Interface mutations in an antibody Fv designed against an ArnR1-like winged helix protein

A binder for this site must cover a surface that mixes positive and negative charges with amides and exposed hydrophobic side chains, spread over helices, strands and loops. Each polar group it buries gives up water, a cost that the interface has to repay. The target is an archaeal ArnR1-like winged helix-turn-helix domain-containing protein.

Target sequence: MTLKRDKLSIISEILQKCIGGATKTAIVYQVNLNFKTVNPYLDLLIARGLIEISQGSTVTYTTTEKGIKLLEDLKRVHDVLKETSEQD

Starting Fv: VH: QVQLVQSGAEVKKPGSSVKVSCKASGYTFTVHDMHWVRQAPGQGLEWIGVIYFIIDDAAYNQKFKGRATITADKSTSTAYMELSSLRSEDTAVYYCAREYREDDDPGGYFDVWGQGTLVTVSS VL: QIQLTQSPSSLSASVGDRVTITCSASSSVDYMYWYQQKPGKAPKAWIYKTSTLESGVPSRFSGSGSGTDYTLTISSLQPEDFATYYCQQTEVLPYTFGGGTKVEIK

Folding the sequences together gives this model.
């Protein structure tokens, strides 16, 4: 049984994996997605300037400076919620 | 049976807009993403864009940036494509197409197409 | 975007001929997809995942290839095969089609 992640967690994992560049196949396997699901997320992130695409001999996806800033913000939100949960 | 039925042919003047509809039946509308493709007379196929139901948002071929708008009405199982600032070179048959893709396949394909909508742009 | 260069753009052939259509991609893809289109009609899915025939496609059709180079072959051309054939990639937006190959009677 696989636990379902929310969309922000998926976005965070994709942004993290694409630091320094990644292929779609690497994103699918390392973010534990499938190809059908990965496309909408990549297209959203590219449209928002959070990931850039490079089309050389292979296609790669690289997290932009804006994407790194968003990733840092998402990590801070996660840390706040985790700290609150641990007080229980 | 799976069907995509498009709105009828349109004749438009340069500078105007057109909105083509595509009514889906025979399957759960939101399970398959809907694409739009056009074909100018005597020419090849050109991808316009897609609506992704999982994120409820659209993506576009950059060629149509700012002119194409793809939407859907889930309650009527109908997709729409609107093209604004029409030019004579926008004269084409416009198709909707359903994408079939297995979860683990790196690509999908258009297994069902609408019948096409001829849009003629002339003065 | 991934450009697909389809060759030839047109050909004339006789019934019974072996016909080969090529599709070359500017970047590597895992699969190629093929459509048949007759005049005045929407395209029909023909071959998916490079080599798998869509339901109802005759066994004289075959597809092969990998990476950047893909082919569609008709082993013995029949009268109903005269059409335009398009390749497509669906791995990277924008989705792109080859320019088409029109197969005509000689």

All structures and binding outcomes here are computational predictions, and none comes from an assay. Heavy and light chain residues carry the prefixes H: and L:, target residues carry none, and numbering is sequential along each chain. Each design is made from, and compared with, the best design so far, called the parent.

With Y to F at position H:52, predicted affinity is lower than the parent's. The tyrosine rests against P40 and D43 and hydrogen bonds to D43, whereas the phenylalanine design cannot be placed reliably. Only the hydroxyl is removed, so that bond probably matters.

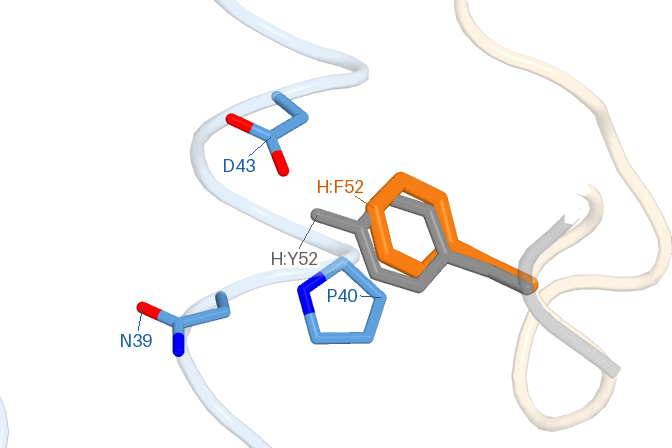
Y to F at position H:52 near N39, P40 and D43, with the old side chain gray, the new one orange and target residues blue. Throughout, dashed lines are the polar contacts of just the one model drawn; only those that persist from model to model count as bonds in the text.

The mutation V to D at position H:31 leaves the modelled interaction about as strong as before, and the parent stays. Valine bonds to K36 through its backbone, while aspartate only grazes that lysine and forms no salt bridge.

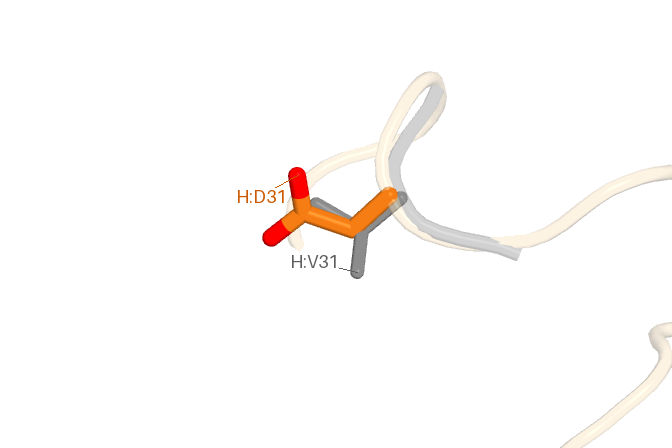
V to D at position H:31, with no target residue near enough to draw.

Carrying L to T at position L:93, the Fv is predicted to bind far better and becomes the parent. Leucine merely lies against D43. Threonine keeps that contact and adds a hydrogen bond, and H:A59 also settles against D43. A small hydroxyl donor plausibly suits a covered carboxylate better than a hydrocarbon does.

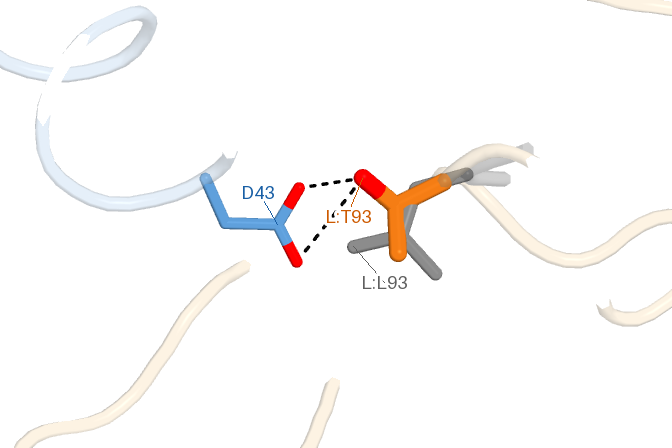
L to T at position L:93 beside D43.

Together, Y to I at position H:52 and S to Y at position L:27 count as a large loss in predicted binding. They remove side chains that hydrogen bond to D43 and the G56 backbone, respectively. No dependable pose emerges, and their effects cannot be separated.

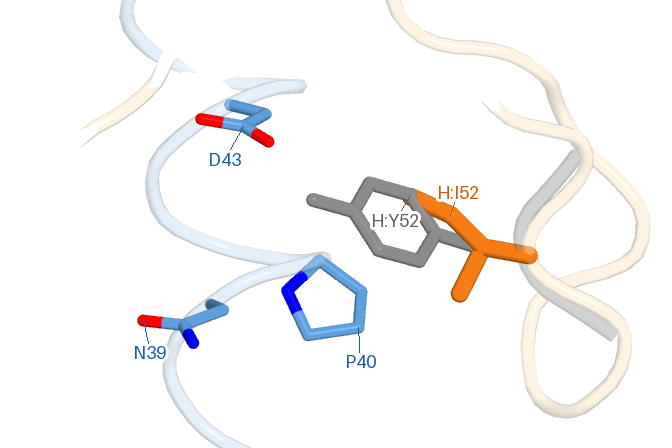
Y to I at position H:52, laid onto the parent's pose near N39, P40 and D43.

For V to D at position H:31 with R to Y at position H:101, computed affinity is higher, and both are carried forward. H:D31 keeps the backbone bond to K36. Where arginine lay only against K36, tyrosine contacts F35 and K36 and hydrogen bonds to N39. The H:P106 backbone also gains a bond to N39, while H:D103 releases N34, F35 and K36. Since the H:31 mutation was neutral alone, tyrosine is the likelier cause.

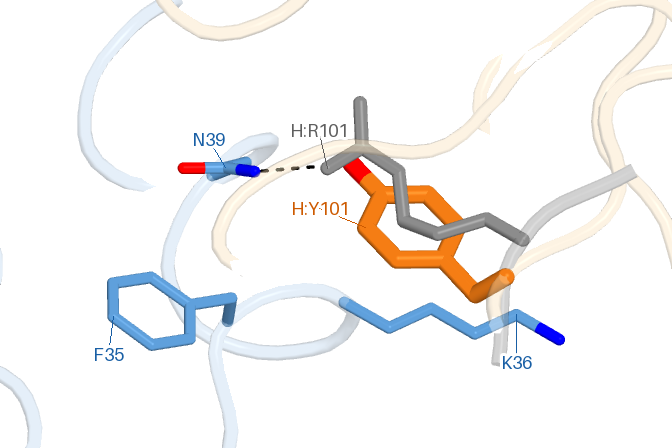
R to Y at position H:101 beside F35, K36 and N39.

Combining G to Y at position H:107 with E to Y at position L:91 greatly weakens the predicted interaction. Unlike glycine, which has no steady contact, H:Y107 meets K24 and bonds to T25. L:Y91 keeps the backbone bond to K24 and reaches V59. However, backbone bonds from H:P106 to N39 and L:I2 to Q55 disappear, suggesting that the added bulk disturbs the surrounding fit.

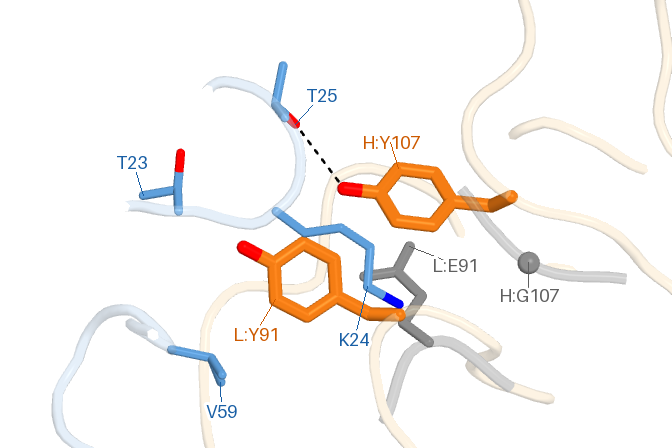
G to Y at position H:107 and E to Y at position L:91 near K24, T25 and V59.

Carrying I to S at position H:54 and S to T at position L:27, the design is expected to bind better and becomes the parent. H:54 trades packing against T37 and P40 for a faint contact with P40. L:T27 retains the bond to the G56 backbone, adds one to the Q55 backbone and rests on T58. Its extra methyl may improve the fit to this loop, although neither mutation is tested alone.

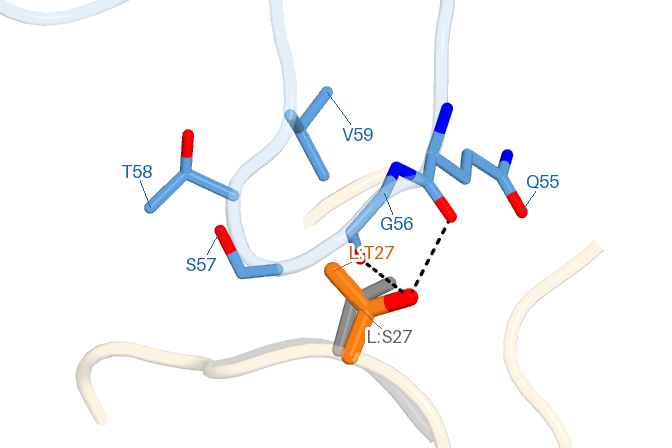
S to T at position L:27 along target residues Q55 to V59.

The pairing of T to S at position L:27 and T to Y at position L:93 rates as a loss for predicted binding. Serine keeps only the G56 bond. Tyrosine spreads over D43, I46 and A47 but lacks threonine's bond to D43, which L:Y95 now makes. The H:A59 contact with D43, the H:D31 bond to K36 and the H:Y101 contact with F35 also vanish. Either mutation could be responsible.

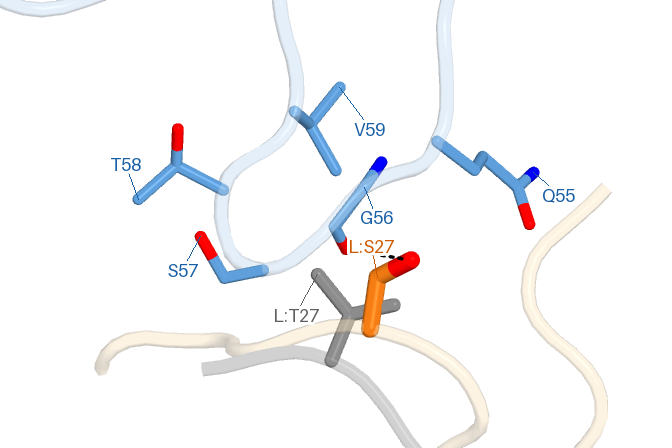
T to S at position L:27 along target residues Q55 to V59.

With Y to E at position H:101 and D to F at position H:105, modelled affinity is far lower. Glutamate still contacts K36 and bonds to its backbone, but abandons F35 and N39. H:105 only brushes F35 as either residue. Backbone bonds from H:P106 to N39 and L:Q1 to Q55 are lost too, so a poorer hold on N39 is one possible cause.

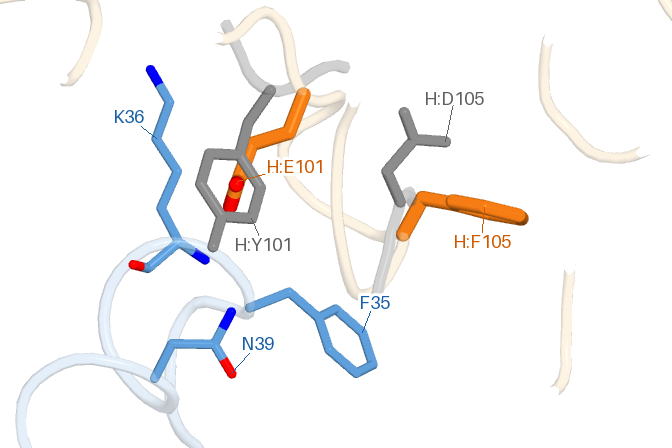
Y to E at position H:101 and D to F at position H:105 near F35, K36 and N39.

The mutation T to S at position L:90 leaves predicted binding essentially unchanged and is not kept. Neither residue makes a lasting contact with the target.

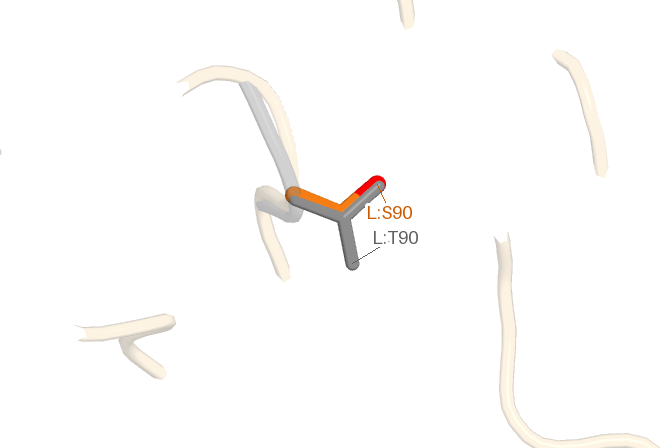
T to S at position L:90, with no target residue near enough to draw.

Carrying S to W at position L:28, the Fv is predicted to bind better and becomes the parent. The backbone-to-backbone bond with S57 persists, and tryptophan adds packing against T58, probably burying more of the loop. Elsewhere, H:D104 now lies against N34 and F35 and bonds to the F35 backbone, while H:Y101 leaves F35.

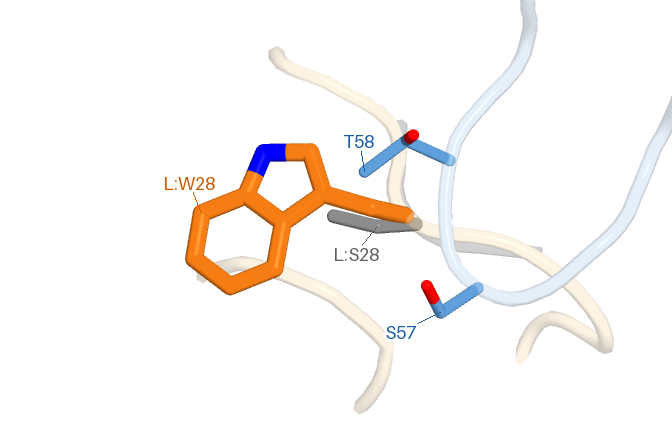
S to W at position L:28 beside S57 and T58.

The mutation D to F at position H:104 counts as a loss in computed binding. Aspartate's packing and its bond to the F35 backbone give way to a glancing contact with F35. H:P106 loses its bonds to K24 and N39, and L:T27 exchanges T58 packing for a bond to the S57 backbone. Despite the nearby aromatic ring, this position seems to prefer a small hydrogen bond acceptor.

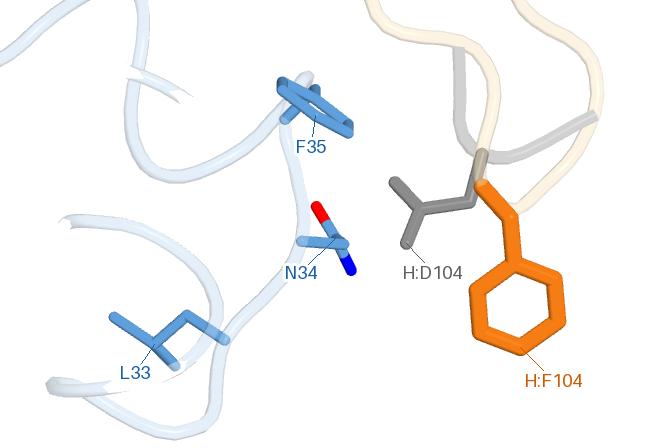
D to F at position H:104 near L33, N34 and F35.

For Y to R at position H:101 with P to D at position H:106, predicted affinity is far lower. H:D106 stays against F35 and forms a salt bridge with K24, and arginine stays against K36, but both positions lose their bonds to N39. H:D103 replaces H:D104 at N34 and F35. The new charge pair apparently cannot offset this rearrangement.

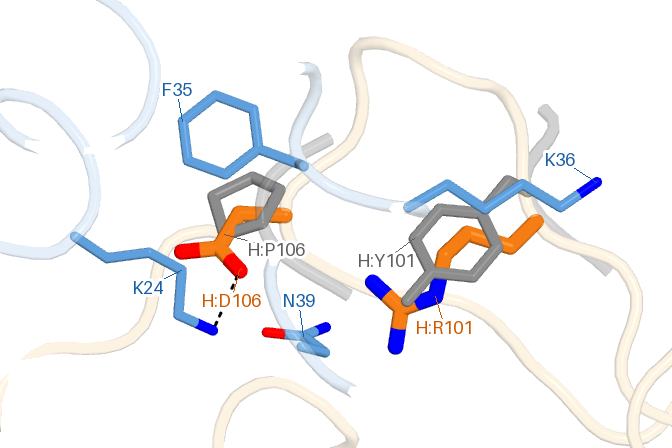
Y to R at position H:101 and P to D at position H:106 near K24, F35, K36 and N39.

Combining S to E at position H:54 with G to N at position H:107 weakens the modelled interaction. Both original residues scarcely reach the target. Glutamate now contacts T37, P40 and Y41 and bonds to Y41, while asparagine bonds to K24. Against these and other gains, H:A59 leaves D43, and H:D104 loses N34 and its bond to F35. The contacts do not clearly explain the decline.

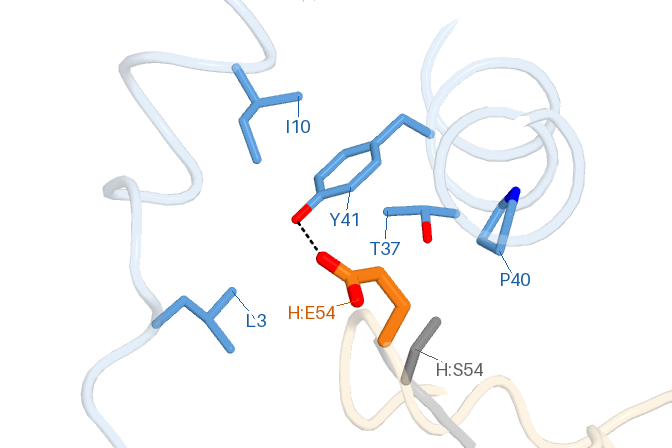
S to E at position H:54 near T37, P40 and Y41.

Carrying Y to R at position H:52 and I to V at position H:55, the design is expected to bind worse. Valine contacts P40 and Y41 as isoleucine does. Arginine remains on P40 and forms a salt bridge with D43, which may be a poor substitute for tyrosine's combined packing and hydrogen bond. The smaller valine could also contribute.

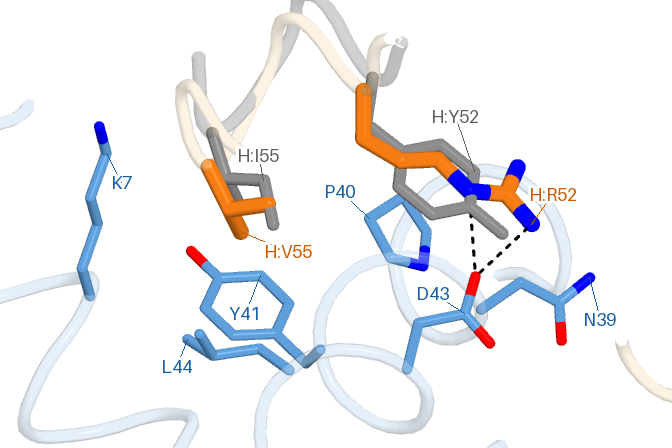
Y to R at position H:52 and I to V at position H:55 near P40, Y41 and D43.

Together, D to P at position H:31 and Y to D at position H:52 amount to a large loss in predicted binding. The Fv adopts a different pose, in which proline only skims K36 without the former backbone bond. H:D52 leaves P40 and D43 to pair with K24 and lie against F35, possibly because D43 repels it.

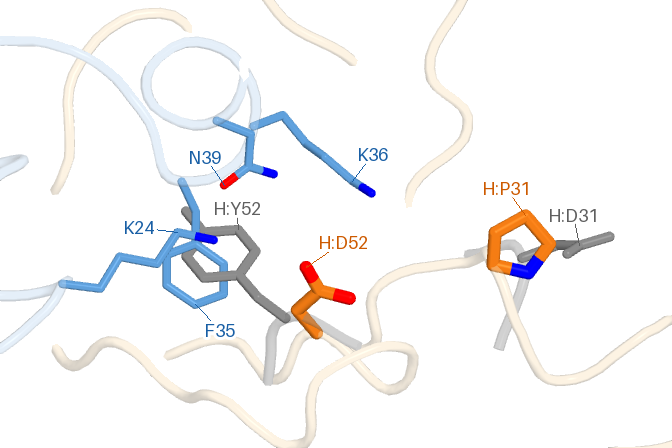
D to P at position H:31 and Y to D at position H:52, with the parent laid onto the new pose near K24, F35, K36 and N39.

With Y to R at position H:101 alone, computed affinity is far lower. The K36 contact survives, but the bond to N39 goes, and H:D103 again replaces H:D104 on the target. This isolates the advantage of tyrosine, which probably comes from satisfying N39 without placing a positive charge beside K36.

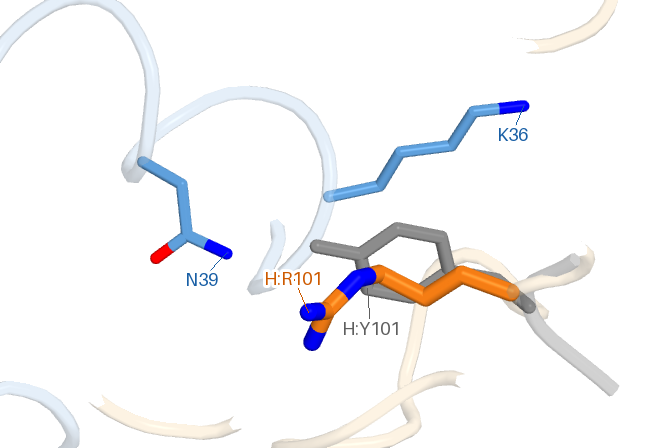
Y to R at position H:101 beside K36 and N39.

Combining Y to N at position H:52 with I to M at position H:55 greatly weakens the predicted interaction. The pose changes, and these positions lose their hold on P40, Y41 and D43. Asparagine finds no stable partner, and methionine only brushes K24 and N39. A short amide may lack tyrosine's reach, though the two effects are not separated.

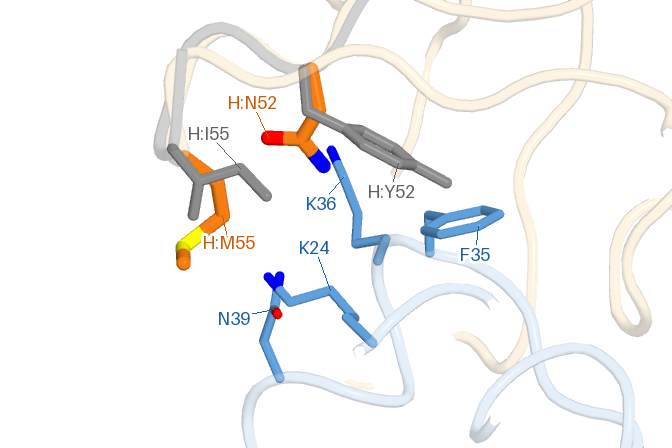
Y to N at position H:52 and I to M at position H:55, with the parent laid onto the new pose near K24, F35, K36 and N39.

The best design of the series is the one that introduces H:D31, H:S54, H:Y101, L:T27, L:W28 and L:T93 into the starting Fv. It is predicted to bind far better than the start, with a confidently modelled interface.

Final Fv: VH: QVQLVQSGAEVKKPGSSVKVSCKASGYTFTDHDMHWVRQAPGQGLEWIGVIYFSIDDAAYNQKFKGRATITADKSTSTAYMELSSLRSEDTAVYYCAREYYEDDDPGGYFDVWGQGTLVTVSS VL: QIQLTQSPSSLSASVGDRVTITCSASTWVDYMYWYQQKPGKAPKAWIYKTSTLESGVPSRFSGSGSGTDYTLTISSLQPEDFATYYCQQTEVTPYTFGGGTKVEIK

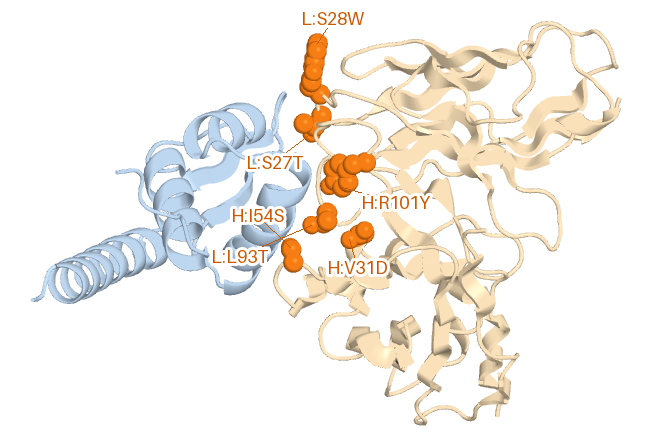
The final complex, with the target pale blue, the Fv pale orange and side chains that differ from the start as orange spheres.

On the target's helical face, the predictions favor neutral side chains that both pack and hydrogen bond: tyrosine at H:52 and threonine at L:93 for D43, and tyrosine at H:101 for K36 and N39. Around them, hydrophobic H:I55 covers P40 and Y41, aspartate at H:104 bonds to the F35 backbone, and H:P106 presents its backbone to K24 and N39. Along Q55 to V59, they favor bonds to the target backbone reinforced by packing, as with tryptophan at L:28 and, less certainly, threonine at L:27. H:31 tolerates valine or aspartate, and L:90 threonine or serine.

The predictions disfavor replacing H:Y52, or placing a charge at H:101, phenylalanine at H:104 or leucine at L:93. Designs that enlarge H:G107 or put tyrosine at L:93 also rank lower, although these appear only alongside other mutations. Added salt bridges and bulk bring no predicted benefit in the designs that give up the existing hydrogen bonds to D43 or N39.